# An antibody Fv against a periplasmic or secreted lipoprotein

The surface that the binder covered was mostly helical and rich in glutamate, with leucines and arginines scattered among the acidic groups. It belonged to a periplasmic or secreted lipoprotein, possibly just one of its domains.

Target: MPRKIREFKAQIEREGFIYLPKRGKGSHERWRHPLLGKTLTIPGKNSDDVPIYLEKQLEKLLTALEELREEEDS

Starting Fv: VH: QVQLVQSGAEVKKPGASVKVSCKASGYLYTFYYFHWVRQAPGQRLEWMGWIRPNSPKPRYSQKFQDRVTITRDTSTTTAYMELSSLRSEDTAVYYCALSQFEFGSIIFRIWGQGTMVTVSS VL: DIVMTQSPDSLAVSLGERATINCKSSQSVLFSLTGKNDLAWYQQKPGQPPNLLIYWASTRDSGVPDRFSGSGSGTDFTLTISSLQAEDVAVYYCHQFNNRSQTFGGGTKVEIK

All structures and effects here came from computational prediction, and none was confirmed by experiment. Binder residues carry H: or L: for the heavy or light chain, numbered sequentially along each, while target residues have no prefix. Each step mutated the template, meaning the best design up to that point.

Step 1. For H:Y29R with H:F31M, the computed result was weaker binding. In the first heavy-chain loop, CDR-H1, H:Y29 had rested against R3, while H:F31 lay across E59, L62, T63 and E66. The variant could not be placed reliably. Arginine near R3 might have been repelled, or methionine might have replaced the flat ring poorly.

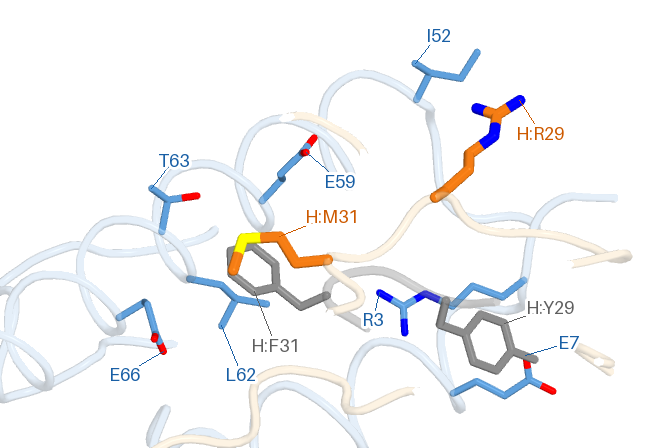
H:F31M and H:Y29R near R3, E59, L62, T63 and E66, with old side chains gray, new ones orange and target residues blue. In every panel, a dashed line is a polar contact in that particular model; some don't hold up in repeat predictions, and the text doesn't count them.

Step 2. Against the template, H:F31V with H:N54H was predicted to be far worse. Valine shortened the side chain over L62 and T63, and histidine replaced a CDR-H2 asparagine that had hydrogen-bonded to E59. No trustworthy pose emerged to show which mattered more.

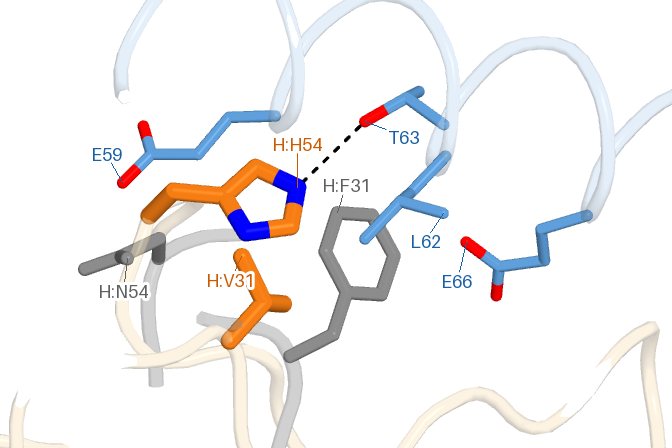
H:F31V and H:N54H beside E59, L62, T63 and E66.

Step 3. With H:E102K and L:F97D, predicted affinity decreased. Both positions, in CDR-H3 and CDR-L3, kept their backbone hydrogen bonds, to E15 and R69 respectively. The lysine also reached E66, and the aspartate formed a salt bridge with R69. However, H:F101 left E15 and L:N98 lost its backbone bond to R69, so the complementary charges may have come at their neighbours' expense.

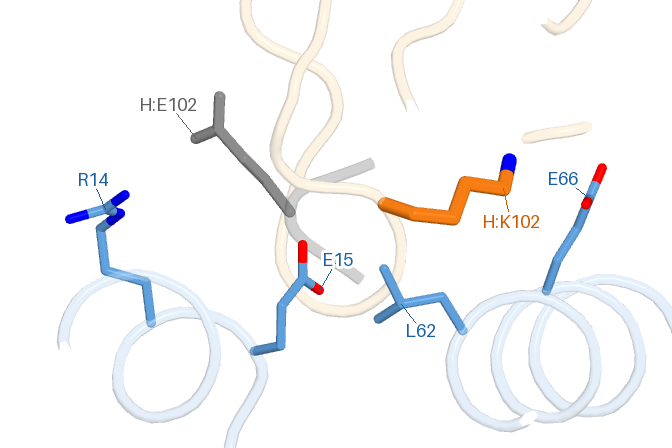
H:E102K among R14, E15, L62 and E66.

Step 4. In the model, H:F31Y with H:F101D appeared to compromise binding severely. H:F101 had lain against E15, L65 and E66, where aspartate would plausibly lose nonpolar contact and meet like charges. The extra hydroxyl at H:31 might also have interfered, but the variant's placement was too uncertain to tell.

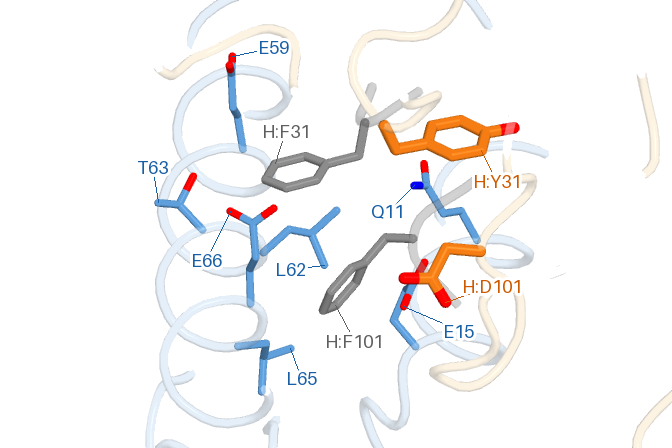
H:F31Y and H:F101D near E15, L62, L65 and E66, with the variant laid onto the earlier design's pose.

Step 5. The H:F31W and H:Y33Q variant had a looser predicted hold than the template. Tryptophan enlarged the ring beside L62, and glutamine replaced a tyrosine that had hydrogen-bonded to E66. Crowding or shorter reach could have been responsible, though again no dependable pose was available.

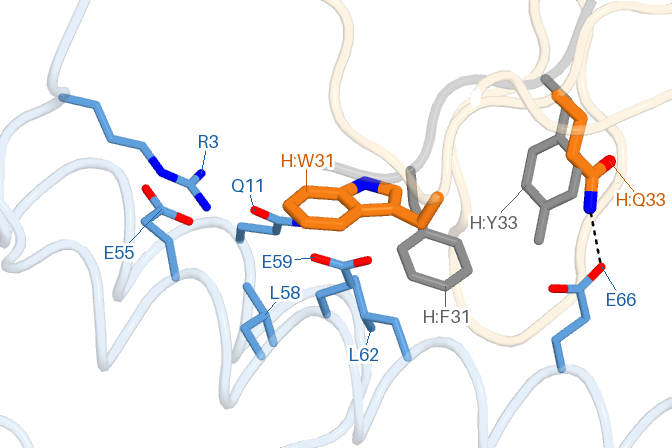
H:F31W and H:Y33Q near L58, E59, L62 and E66.

Step 6. H:Y29D with L:N98R was predicted to benefit binding, and this variant became the template. H:29 moved from R3 to Q11 and formed a salt bridge with R14, while H:Y27 and H:T30 now hydrogen-bonded to R3. L:98 traded its backbone bond to R69 for salt bridges with E72 and D73 and a hydrogen bond to the E72 backbone. These pairings apparently outweighed some lost CDR-H3 contacts and the like charges nearby, E15 for the aspartate and R69 for the arginine.

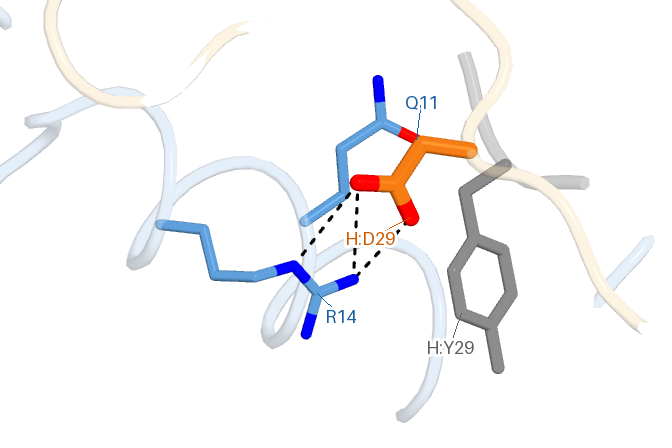
H:Y29D beside Q11 and R14, with the old binder laid onto the new pose.

Step 7. Computed binding was essentially unaltered by H:F103R, and the template stayed. Arginine kept the backbone hydrogen bond with E15 and the contact with G16, but gave up the ring's contacts with target H33 and P34. This suggested that the backbone mattered more here than the ring.

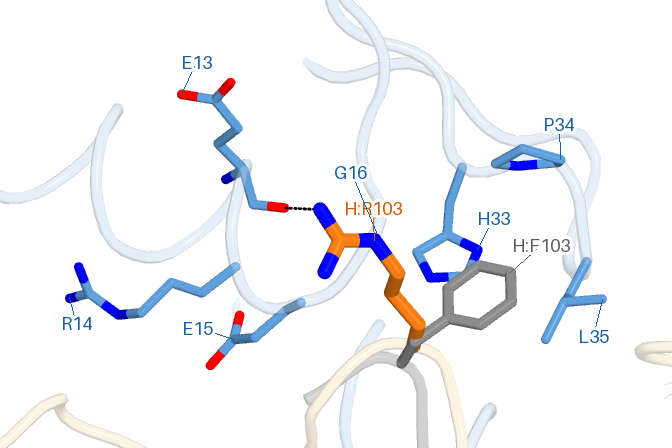
H:F103R near E15, G16 and target H33, P34 and L35.

Step 8. H:D29S was predicted to be worse than the template. Serine made no lasting contact where aspartate had met Q11 and R14, and both H:Y27 and H:T30 lost their bonds to R3. The salt bridge had probably helped to position the whole loop.

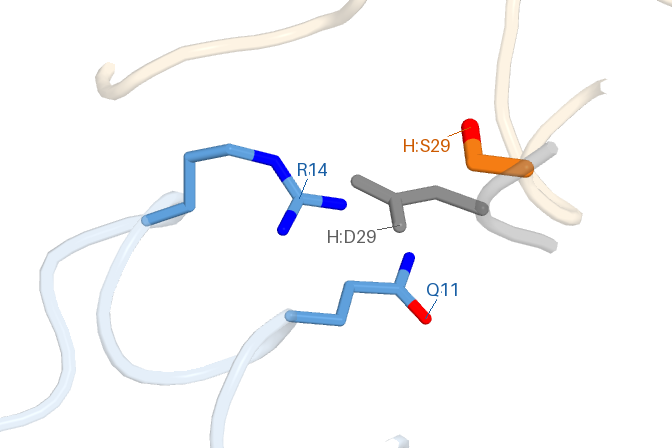
H:D29S beside Q11 and R14.

Step 9. Modelled affinity decreased with H:F31V. The ring had spanned E59, L62 and T63, whereas valine kept only L62 of these and met Q11, partly through its backbone. H:Y27 also lost R3 and E7. Tested alone, the smaller side chain seemed to cover the helix less well and shift the loop.

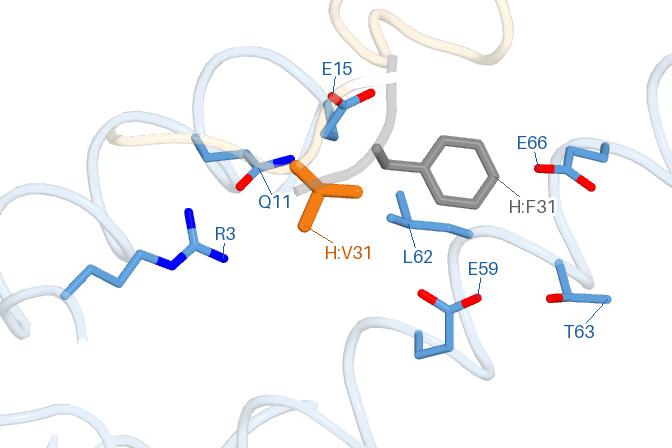
H:F31V among Q11, E59, L62 and T63.

Step 10. H:D29Y with L:S101T appeared in the prediction to compromise binding. Tyrosine lay against E7, Q11 and R14 but could not form a salt bridge, and H:T30 lost its bonds to Q11. Neither residue at L:101 held a steady contact, which made the missing charge the likelier cause.

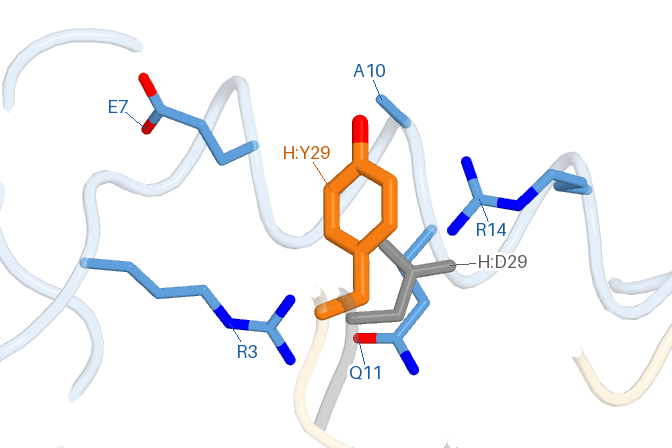
H:D29Y near E7, Q11 and R14.

Step 11. With H:T30R, the modelled hold was looser than the template's. Threonine had hydrogen-bonded to R3 and Q11. Arginine instead paired with E59, while H:R52 lost its own salt bridge to that glutamate. The mutation thus seemed to sacrifice a short polar network merely to replace an existing charge pair.

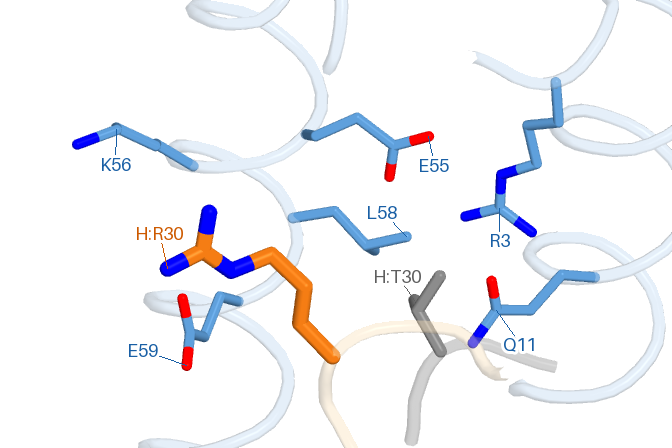
H:T30R among R3, Q11 and E59.

Step 12. H:S55A with L:N99R was predicted to be beneficial, and both were carried forward. H:55 had no regular partner before or after, and L:99 touched D73 in both forms. Elsewhere H:W50 met E66 and L:L33 met L35, while H:F31 left E59. Added positive charge may have suited the acidic end of the target, but the contacts gave no clear explanation.

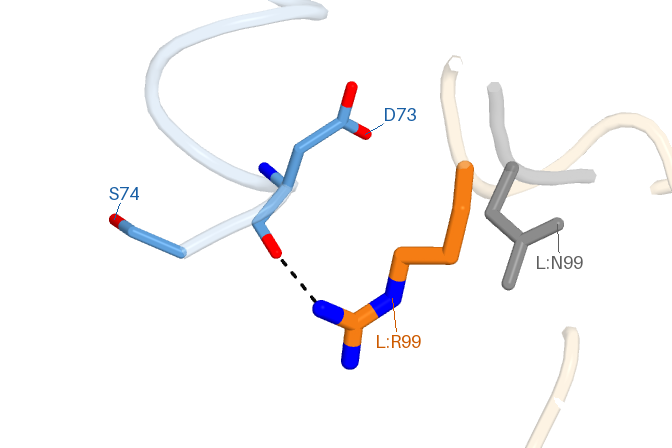
L:N99R beside D73 and S74.

Step 13. On this template, H:D29S gave weaker computed binding. Serine only grazed Q11, the R14 salt bridge vanished, and H:T30 lost its bonds to R3 and Q11. As in step 8, the aspartate seemed to support its neighbours, and escaping the like charge of E15 did not compensate.

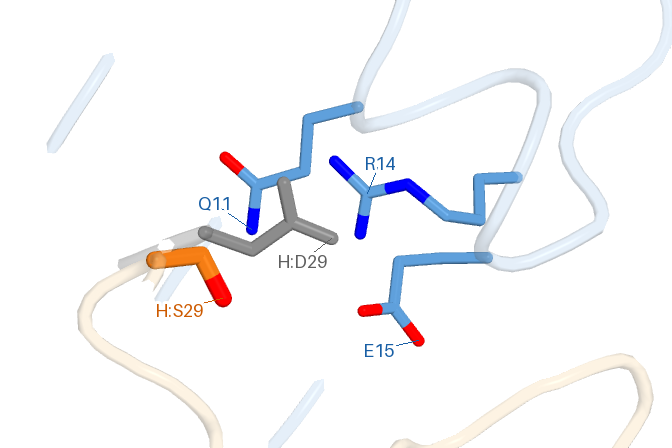
H:D29S near Q11, R14 and E15.

Step 14. H:Q100Y was predicted to be better and entered the template. At this CDR-H3 position, both glutamine and tyrosine only brushed R14. An aromatic ring can sit favorably against arginine or steady its own loop, but the contacts did not establish either explanation.

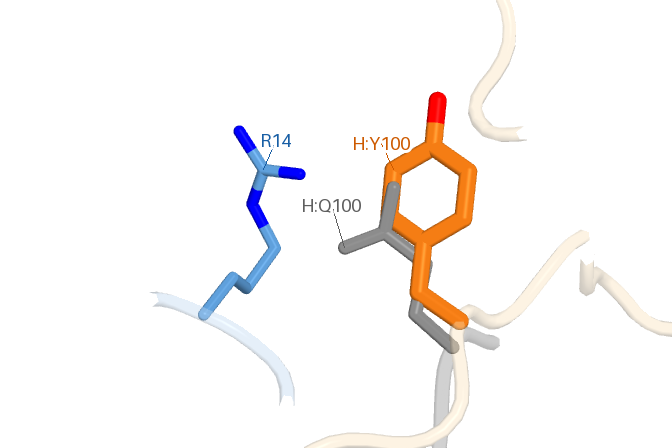
H:Q100Y beside R14.

Step 15. Predicted affinity increased with L:F31L and L:R99S, and both were kept. In CDR-L1, leucine lay against R69 and E72 as phenylalanine had. L:R99 had by then been hydrogen-bonding to the E72 backbone, whereas serine just skimmed D73, so arginine was evidently dispensable there. L:S32 gained a backbone bond to E72, L:L33 reached R69, and H:Y100 settled against R14. The smaller residues may have let the loops sit closer, though their effects were not separated.

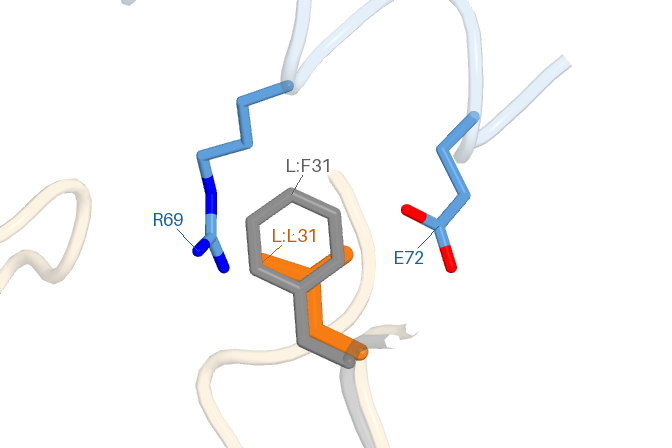
L:F31L beside R69 and E72.

Step 16. According to the model, H:R52K with L:S32L impaired binding. Lysine preserved the salt bridge to E66. Leucine kept the backbone bond to E72 but replaced serine's side-chain hydrogen bond with simple contact. H:N54 also lost packing against E59, and H:Y100 and H:E102 left R14. Either the missing hydroxyl or lysine's different geometry could have contributed.

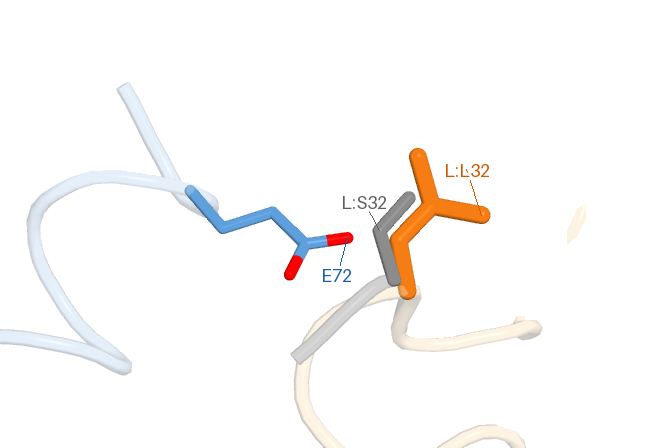
L:S32L beside E72.

Step 17. The H:Y27P and L:D38Y variant had a much looser predicted hold. Proline removed a tyrosine that had bonded to R3 and rested on E7, and it may have distorted CDR-H1. The light-chain mutation removed the charge paired with R69. With no credible pose, the two losses could not be weighed separately.

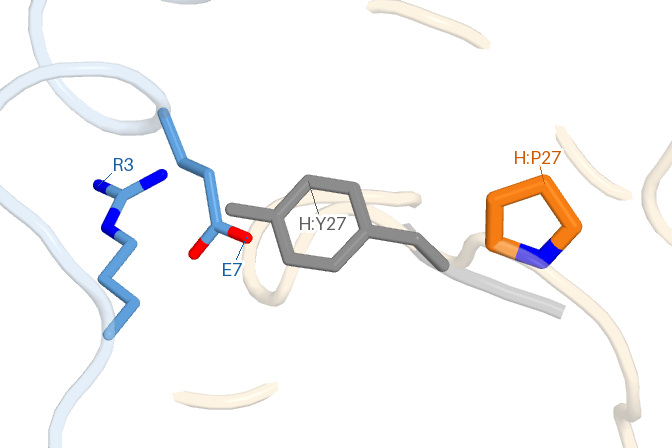
H:Y27P near R3 and E7.

Step 18. Reverting H:Y100Q and L:L31F together was predicted to be detrimental. Glutamine made only marginal contact with R14, which H:E102 also left. Phenylalanine still met R69 and E72, but L:L33 lost its contact with R69 and its backbone bond to E72. This agreed with step 14 and hinted that the larger residue at L:31 displaced its neighbour.

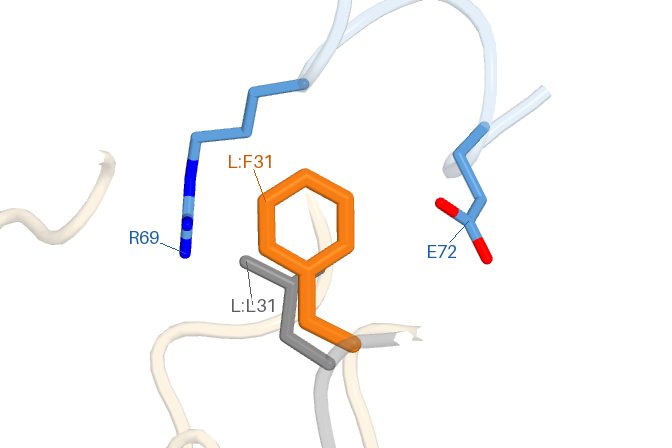
L:L31F beside R69 and E72.

The best design was therefore the one from step 15, carrying H:Y29D, H:S55A, H:Q100Y, L:F31L, L:N98R and L:N99S. It was predicted to bind far better than the starting Fv, with a confidently modelled interface.

Final Fv: VH: QVQLVQSGAEVKKPGASVKVSCKASGYLDTFYYFHWVRQAPGQRLEWMGWIRPNAPKPRYSQKFQDRVTITRDTSTTTAYMELSSLRSEDTAVYYCALSYFEFGSIIFRIWGQGTMVTVSS VL: DIVMTQSPDSLAVSLGERATINCKSSQSVLLSLTGKNDLAWYQQKPGQPPNLLIYWASTRDSGVPDRFSGSGSGTDFTLTISSLQAEDVAVYYCHQFRSRSQTFGGGTKVEIK

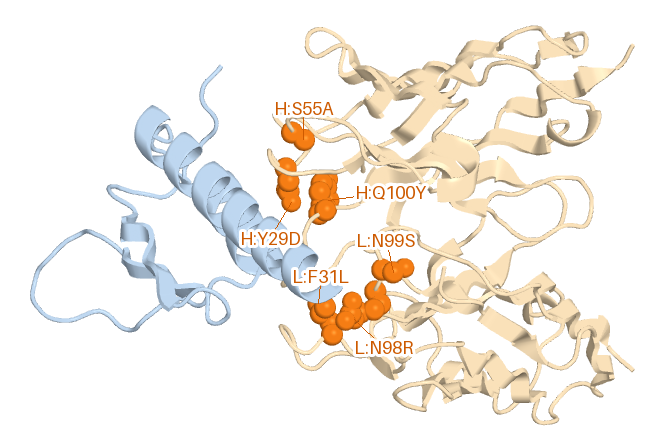
The whole final complex, with the target pale blue, the binder pale orange and side chains that differ from the start shown as orange spheres.

Overall, the predictions favored a binder that matched this target's charges locally. Around R3, Q11 and R14, they preferred aspartate at H:29, short polar threonine at H:30 and tyrosine at H:100, with H:Y27 reaching R3 and E7. Over L62 and T63 they favored phenylalanine at H:31, as every variant that replaced it fared worse. These preferences had the most direct support, from single mutations at H:29, H:30, H:31 and H:100.

Evidence elsewhere came mainly from paired mutations and modelled contacts. It favored H:F101 against L65, and hydrogen-bond donors or positive charges at H:Y33, H:R52, H:N54 and H:R59 facing E59, E66 and E70. On the light chain, it favored aspartate at L:38 for R69, arginine at L:98 and L:100 for the acidic E72 and D73 region, and leucine at L:31 beside serine at L:32. H:103 tolerated arginine with its backbone bond intact.

The predictions argued against removing the charge at H:29, shrinking H:31, or placing an acid at H:101 among the target's glutamates. They also discouraged adding charges that disturbed an existing network, since a new salt bridge did not by itself ensure better modelled binding.